# An antibody Fv against the small subunit of nitrite reductase

The starting design is an antibody Fv modelled against the nitrite reductase (NADH) small subunit from Bacillales.

Target sequence: MSVTREMVKVMRLEELKPQIGKEVRVGDESVALFRLSNGEVRAVSNRCPHKNGPLAEGIVSGEFVFCPLHDWKISLTTGEVQKPDDGCIQTYETAVIDGYVYIGGLKEHEKHHPDR

Starting design: VH: QVQLVESGGGVVRPGRSLRLSCAASGFTLSDYLNNWVRQAPGKGLEWVAYIDYLGTKKYYRDSVKGRFTISRDDSKNTLYLQMNSLRTEDTAVYYCARETHFDLFNEDKEPGMDVWGLGTTVTVSS VL: DIVMTQSPLSLSVTPGEPASISCRSSQSLKNLFGFIKLDWYLQKPGHSPQLLIYLASKRASGVPDRFSGSGSGTEYTLKISRVEAEDVGVYYCMQSLEVPLTFGQGTKLEIK

Predicted complex (target, then binder):
Amino acid sequence: MSVTREMVKVMRLEELKPQIGKEVRVGDESVALFRLSNGEVRAVSNRCPHKNGPLAEGIVSGEFVFCPLHDWKISLTTGEVQKPDDGCIQTYETAVIDGYVYIGGLKEHEKHHPDR
Amino acid sequence: QVQLVESGGGVVRPGRSLRLSCAASGFTLSDYLNNWVRQAPGKGLEWVAYIDYLGTKKYYRDSVKGRFTISRDDSKNTLYLQMNSLRTEDTAVYYCARETHFDLFNEDKEPGMDVWGLGTTVTVSS
Amino acid sequence: DIVMTQSPLSLSVTPGEPASISCRSSQSLKNLFGFIKLDWYLQKPGHSPQLLIYLASKRASGVPDRFSGSGSGTEYTLKISRVEAEDVGVYYCMQSLEVPLTFGQGTKLEIK
């Protein structure tokens, strides 16, 4: 397992309102941040697989975001687009430390794809 | 004002243990990644271990894994390296170094090992 | 492990002349965000290392502008536009992309 060191401090937690996504640019990546009702933070690619809709502008319900362009439903936990649509987006590790939000490296998707 | 001071080095026989300390002043260790880096006499720099700001993720070079333990006492603002089963190849000056996270919130922050201690010498010989 | 290879391992420079140090990595040092996780450190004789350059090309605070870093992919260069006596020491590149963190072998710079 390769371990990468990509933790980046991006904003104060208080700026991330529940159910309202926030875009942050981290180098070359556009990342959508969300604060779920359980208080947990999620970070995903801000580009919907369908026509790159800005996911930070999408409506949030539970752990899902709805792409503002065509209402594709995407899990903020796994990055998977829900049926009947198809696709996935990159998810990122997150942490909240001393009131600040951090974005880390790629979250592993492969738990739902047995490698073999 | 910002300072790291290592201590605990010495001369020991192979198989023995030492605990190195690194006391921080002027900043809080738990706001940073904290590293141990060593340098054998006449040789280059070699990374040994680091501990993350939460103190939960700890990483080691393979040659010390299982023998060395990095830890931090936040109440004393001090980083430690417990070195067990010492070998002659562990002979080196040991530095602690704080490592700044990449900080987009404060664009003036500079990632990297920006503060180093003066080092403490460990000699392992029979 | 990412192998860092420096060249030359030693150089002797007349004061006021430029110097150039190369560092090659065994793989790209660009992280998923596009940042290049390559640092340069100077260790002056009898001293602990000090950070010179981070993110391949950014000068650390207090580092004179005669120092510059460049490169991408697997090839990186540290340049000193006019070497001064205080620049004597050993220069190391280091990758911070992956554990274990790895340094180059070091380049000893001496005044001729």
């Amino acid at each position: 397992m390769s371990v990468t060191r990509e933790m980046v401090k991006v904003m104060r937690l208080e700026e991330l309102k529940p159910q309202i996504g926030k875009e942050v640019r981290v180098g070359d990546e556009s990342v959508a941040l969300f604060r779920l009702s359980n208080g947990e933070v999620r970070a995903v690619s801000n580009r919907c697989p369908h026509k790159n809709g800005p996911l930070a502008e999408g409506i949030v319900s539970g752990e899902f975001v709805f792409c503002p362009l065509h209402d594709w439903k995407i899990s903020l936990t796994t990055g998977e687009v829900q049926k009947p649509d198809d696709g996935c987006i990159q998810t990122y590790e997150t942490a909240v430390i001393d009131g600040y939000v951090y974005i880390g490296g790629l979250k592993e998707h492969e738990k739902h794809h047995p490698d073999r | 004002q910002v300072q790291l001071v290592e201590s605990g080095g010495g001369v020991v026989r192979p198989g023995r243990s030492l605990r190195l300390s690194c006391a921080a002043s002027g900043f809080t260790l738990s706001d940073y990644l904290n590293n141990w880096v060593r340098q054998a006499p006449g040789k280059g720099l070699e990374w040994v271990a680091y501990i993350d700001y939460l103190g939960t993720k700890k990483y080691y070079r393979d040659s010390v894994k299982g023998r060395f333990t990095i830890s931090r006492d936040d109440s004393k603002n001090t980083l430690y390296l417990q070195m067990n089963s010492l070998r002659t190849e562990d002979t080196a000056v040991y530095y602690c170094a704080r490592e700044t996270h990449f900080d987009l919130f404060n664009e003036d922050k500079e990632p990297g090992m920006d503060v180093w201690g003066l080092g403490t010498t460990v000699t392992v010989s029979s | 492990d990412i192998v860092m290879t420096q060249s030359p391992l030693s150089l002797s420079v007349t004061p006021g002349e430029p110097a150039s140090i190369s560092c090659r990595s065994s793989q790209s040092l660009k992280n998923l965000f596009g940042f290049i996780k390559l640092d340069w450190y100077l260790q002056k004789p009898g001293h602990s290392p000090q950070l010179l350059i981070y993110l391949a090309s950014k000068r650390a605070s207090g580092v004179p502008d005669r120092f510059s870093g460049s490169g991408s992919g697997t090839e990186y260069t540290l340049k000193i536009s006019r070497v001064e006596a205080e620049d004597v020491g050993v220069y190391y590149c280091m990758q911070s992309l992956e554990v274990p963190l790895t340094f180059g072998q070091g380049t000893k710079l001496e005044i001729k």

Binder residues are marked HC (heavy chain) or LC (light chain), and unmarked residues are the target's. Numbering runs sequentially along each chain.

The Fv sits along the target's N-terminal stretch. CDR-L3 hydrogen-bonds to the backbone of V3 and R5, CDR-H3 pairs with the strand at K9, and CDR-L1 covers a patch around V26 and Y92. Every structure and every effect on binding described here is computed, not measured.

## The light-chain loops and CDR-H3

LC E98 hydrogen-bonds to S2, and LC L101 rests against R5. Would you call LC E98R + LC L101W a gain or a loss for binding?

Prediction: Seemingly a large loss. The candidate cannot be placed reliably on the target, so no contacts tell us whether the reversed charge or the added bulk matters more.

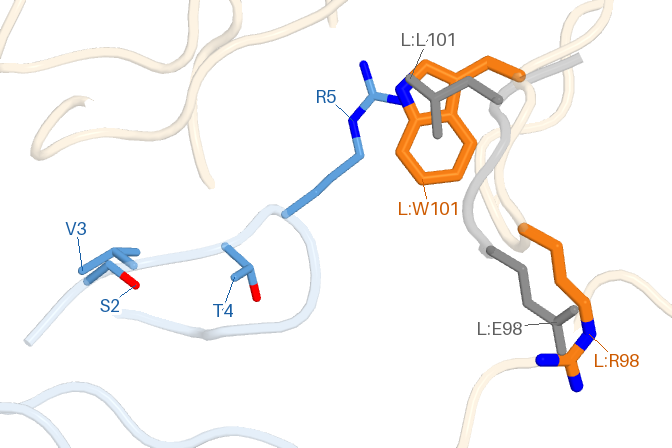
LC E98R + LC L101W beside target S2 to R5, with old side chains gray, new ones orange and target residues blue. Each close-up shows one of several predicted models, with close polar atoms joined by dashes; the text goes by what most predictions agree on, which may be fewer bonds.

HC D103 forms a salt bridge with K9, LC N31 touches E6, and LC F33 nestles among E6, V8, V26, E29, Y92 and I103. What does HC D103N + LC N31R + LC F33N do to target engagement?

Prediction: Probably much weaker engagement. The pose is uncertain, but giving up both a charge pair and a well-surrounded ring is a plausible cause.

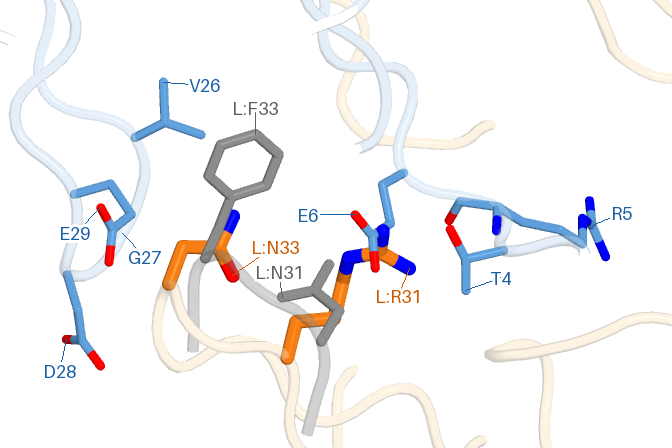
LC F33N + LC N31R, overlaid on the earlier pose, near target E6 and V26 to E29.

LC S96 only grazes R5, while LC E98 has its hydrogen bond to S2. What is the effect of LC S96Q + LC E98Y on binding?

Prediction: Negative, and strongly so. No dependable structure emerges, though larger side chains might crowd CDR-L3 where it follows the target's backbone.

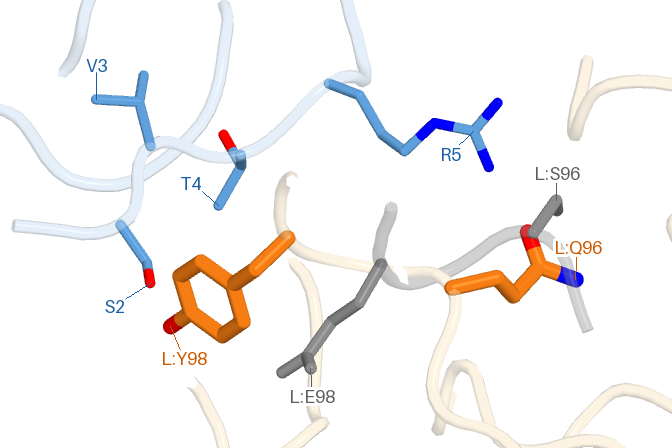
LC S96Q + LC E98Y beside target S2, V3, T4 and R5.

HC D103, LC E98 and LC L101 meet K9, S2 and R5, respectively. Would HC D103L + LC E98K + LC L101Y compromise the binder's hold?

Prediction: Yes, probably severely. The new contacts are unresolved. Leucine cannot form the salt bridge to K9, which may be part of the cost.

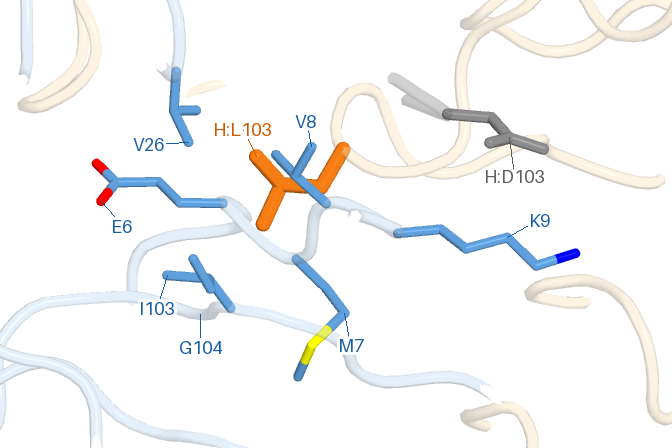
HC D103L, overlaid on the earlier pose, near target M7, V8 and K9.

HC F105 leans on Y100, and LC F33 occupies the patch around V26 and Y92. Does HC F105W + LC F33I enhance binding?

Prediction: No, it is expected to reduce binding sharply. Isoleucine may fill that patch less well than a flat ring, but the modelled complex is too uncertain to confirm it.

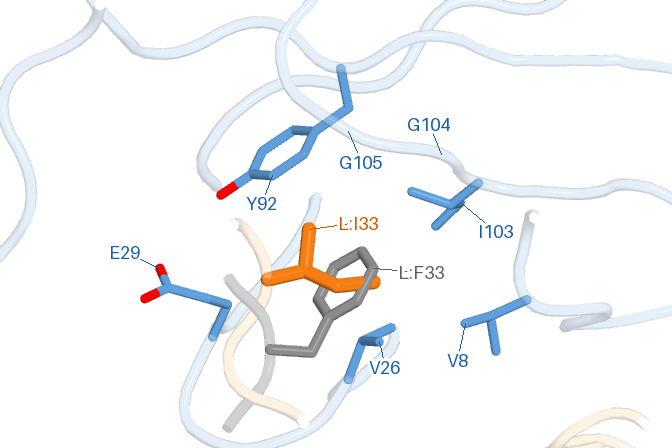
LC F33I among target V8, V26, Y92 and I103.

## Around target R5 to K9

HC L33 makes only glancing contact with R5, and HC D103 pairs with K9. Is binding diminished by HC L33Y + HC D103Q?

Prediction: Yes, likely diminished. There is no trustworthy pose to inspect. Glutamine remains polar but lacks the charge that presumably suits K9.

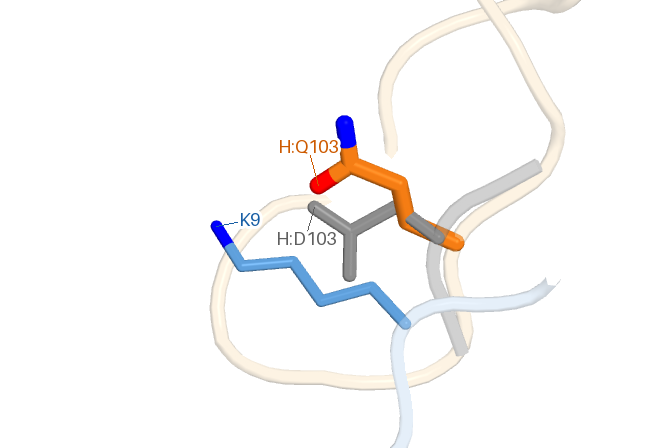
HC D103Q beside target K9.

HC Y53 lies against M7 and I97, and LC N31 against E6. In your view, is HC Y53W + LC N31K a gain or a loss?

Prediction: Seemingly a loss. A lysine near E6 sounds attractive, but with the candidate's placement unsettled, the contacts offer no explanation.

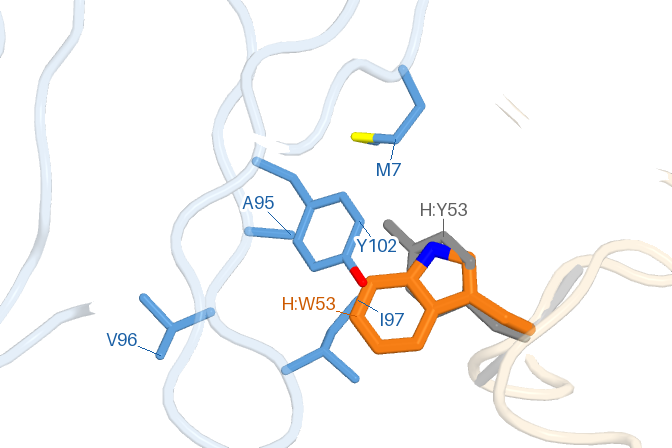
HC Y53W, overlaid on the earlier pose, near target M7, I97 and Y102.

The running best is still the starting design, with HC D103 on K9 and LC F33 in its largely nonpolar patch. What follows for engagement from HC D103L + LC F33R?

Prediction: Probably far weaker engagement. The geometry is in doubt, but removing a salt bridge and bringing a charge into nonpolar surroundings could both hurt.

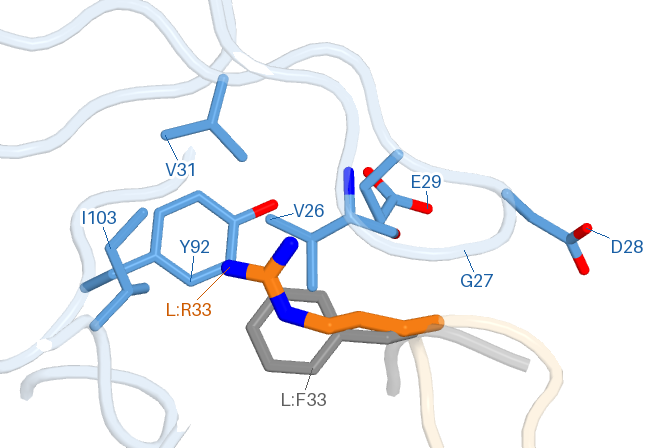
LC F33R, overlaid on the earlier pose, near target V26, E29, Y92 and I103.

HC H101 touches Y102, while HC F102 rests on V8 and shares a backbone hydrogen bond with K9. What, is the effect of HC H101V + HC F102I?

Prediction: Positive, by a large margin, and this candidate becomes the running best. HC V101 reaches M7 as well as Y102, and HC I102 keeps both earlier contacts. Beta-branched residues favor an extended backbone, so the pair may help CDR-H3 lie along the target strand. Their separate contributions are unknown.

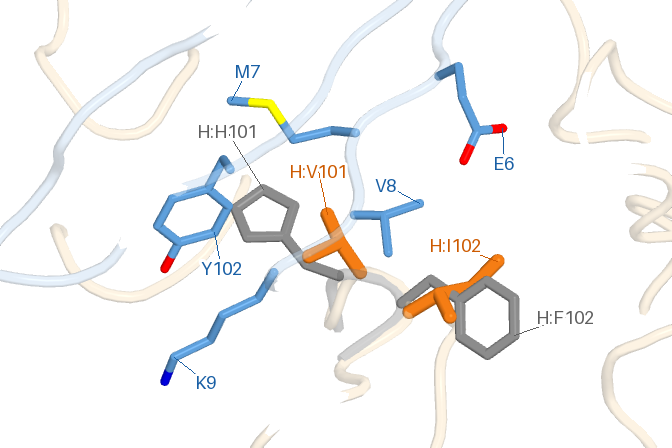
HC H101V + HC F102I beside target M7, V8, K9 and Y102.

## The patches at target Y92 and I97

In the running best, HC L33 skims R5, LC L32 contacts Y92, G105 and L106, and LC E98 touches S2 and T4, hydrogen-bonding to the former. Would HC L33Y + LC L32F + LC E98L compromise the hold?

Prediction: Yes, it likely would. HC Y33 now contacts R5 and M7, LC F32 trades G105 for E29, and LC L98 keeps its neighbors but loses the hydrogen bond. That loss, or a poorer fit for the ring at LC position 32, may outweigh the added packing.

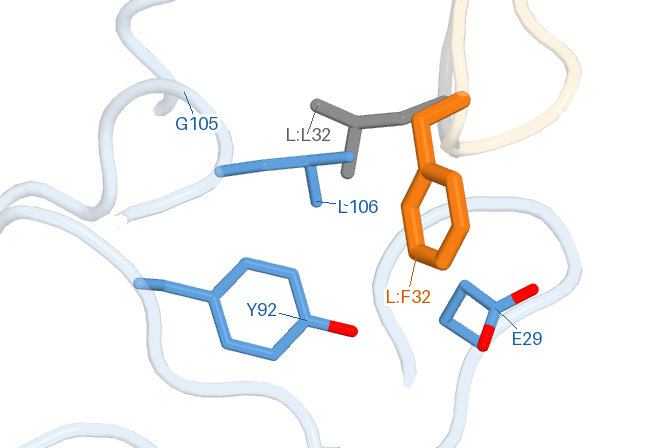
LC L32F among target E29, Y92, G105 and L106.

HC Y50 lies against R5 and hydrogen-bonds to it, while HC Y53 covers M7, I97 and Y102. Does HC Y50H + HC Y53R enhance binding?

Prediction: No, computed binding falls steeply. HC H50 scarcely reaches R5. HC R53 gains a hydrogen bond to Y102 but leaves M7 and I97, and LC V99 loses its packing against V3. One new polar contact apparently cannot replace so much close fit.

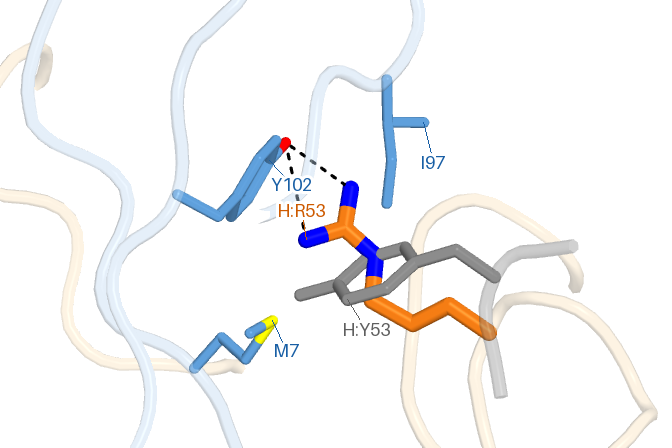
HC Y53R beside target M7, I97 and Y102.

LC L32 sits against Y92, G105 and L106, and LC L97 holds R5 backbone to backbone. Is binding diminished by LC L32I + LC L97R?

Prediction: No, it is likely enhanced, and this candidate takes over as the running best. LC I32 keeps its neighbors and adds packing and a backbone hydrogen bond with E6. LC R97 retains the bond to R5, touches T4 and forms a salt bridge with E6, while LC K37 picks up the backbone of R5. A closer grip around E6 may explain the gain, and either mutation could supply it.

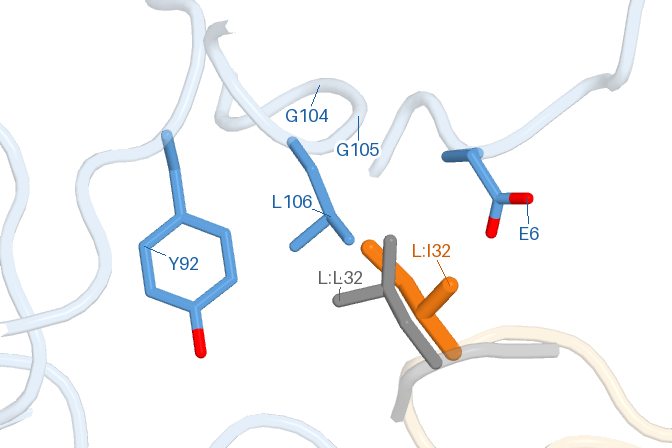
LC L32I among target E6, Y92, G105 and L106.

## The flanks of the interface

HC F105 now spans M11, R12 and Y100, LC I32 lies between E6 and the Y92 patch, and LC G34 just brushes D28. Would you judge HC F105Y + LC I32V + LC G34V a gain or a loss?

Prediction: Seemingly a loss. HC Y105 keeps the same partners and LC V34 meets D28, but LC V32 retains only L106. Elsewhere, HC L33 and HC N35 gain contacts around R5, while HC Y50 loses its hydrogen bond and HC Y53 leaves M7 and I97. The shorter side chain at LC position 32 and this wider shift are both plausible causes.

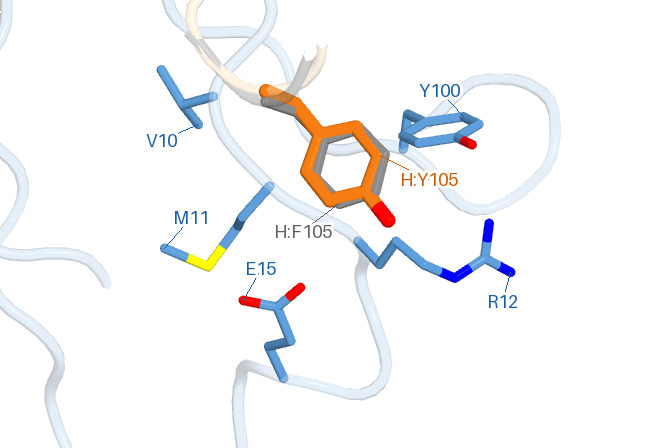
HC F105Y beside target M11, R12 and Y100.

HC Y53 covers M7, I97 and Y102, LC N31 touches E6, and LC R97 forms its salt bridge with E6. What do you expect for engagement from HC Y53L + LC N31D + LC R97L?

Prediction: Probably stronger engagement, making this the running best. HC L53 keeps the tyrosine's partners, which suggests that this patch does not require a ring. Yet the restored LC L97 gives up the salt bridge, LC D31 puts a like charge near E6, and LC K37 and LC E98 lose some contacts. These changes do not explain the gain.

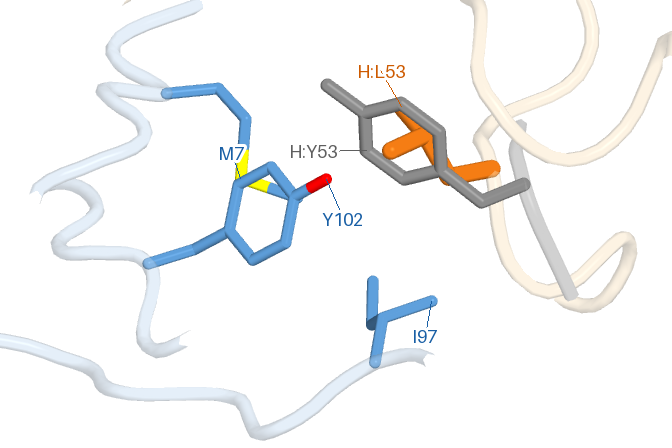
HC Y53L beside target M7, I97 and Y102.

HC F105 rests on M11, R12 and Y100. LC S96 now makes a backbone hydrogen bond with R5, which LC L101 also touches. How does HC F105D + LC S96Y + LC L101F affect binding?

Prediction: Negatively. HC D105 loses R12 and sits near the like charge of E15. LC F101 still touches R5, but LC Y96 loses the hydrogen bond. Contacts also drop away at HC L104, LC I32 and LC V99, so repulsion and a looser fit may both contribute.

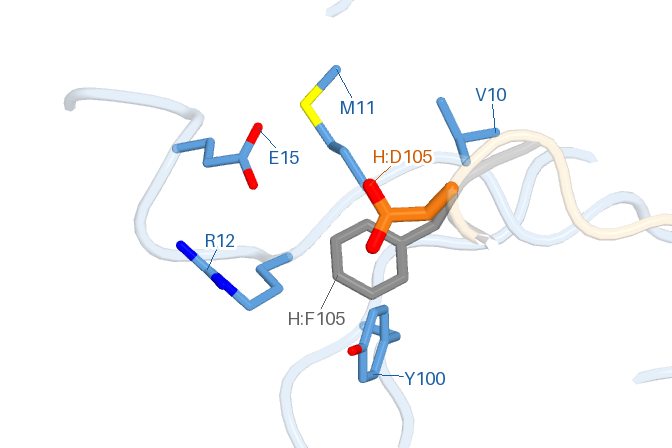
HC F105D beside target M11, R12, E15 and Y100.

## The whole interface

The best design overall carries HC Y53L + HC H101V + HC F102I + LC N31D + LC L32I, and it is predicted to bind far better than the start.

Final design: VH: QVQLVESGGGVVRPGRSLRLSCAASGFTLSDYLNNWVRQAPGKGLEWVAYIDLLGTKKYYRDSVKGRFTISRDDSKNTLYLQMNSLRTEDTAVYYCARETVIDLFNEDKEPGMDVWGLGTTVTVSS VL: DIVMTQSPLSLSVTPGEPASISCRSSQSLKDIFGFIKLDWYLQKPGHSPQLLIYLASKRASGVPDRFSGSGSGTEYTLKISRVEAEDVGVYYCMQSLEVPLTFGQGTKLEIK

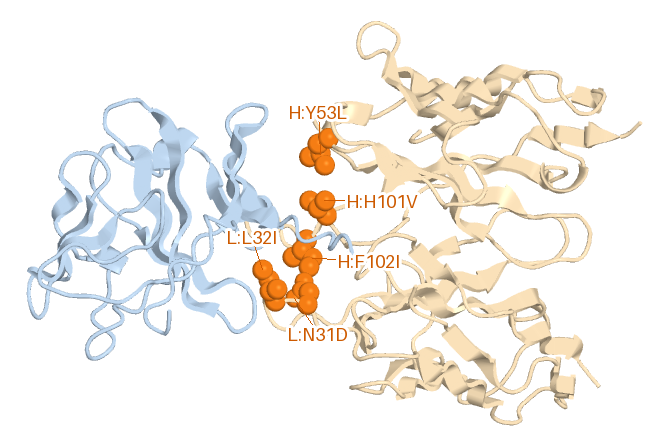
The final complex, with the target pale blue, the binder pale orange and side chains that differ from the start as orange spheres.

What does this target want from a binder? The predictions favor backbone pairing with V3, R5 and K9, supported by compact nonpolar side chains. The strongest case is HC V101 together with HC I102. HC L53 and LC I32 also appear to suit their patches, although each arrives with other mutations.

The favored designs keep HC Y50 and HC E99 on R5, the acidic HC D103 on K9, and the hydrogen bond from LC E98 to S2. They cover the nonpolar surface around V8 and V26 with HC L104 and the ring of LC F33, and lay HC F105 against Y100.

The predictions disfavor candidates that replace LC F33, HC D103 or LC E98, enlarge LC S96 or LC L101, or put a positive charge at LC position 31. No mutation is tested alone, so each of these warnings rests on combinations.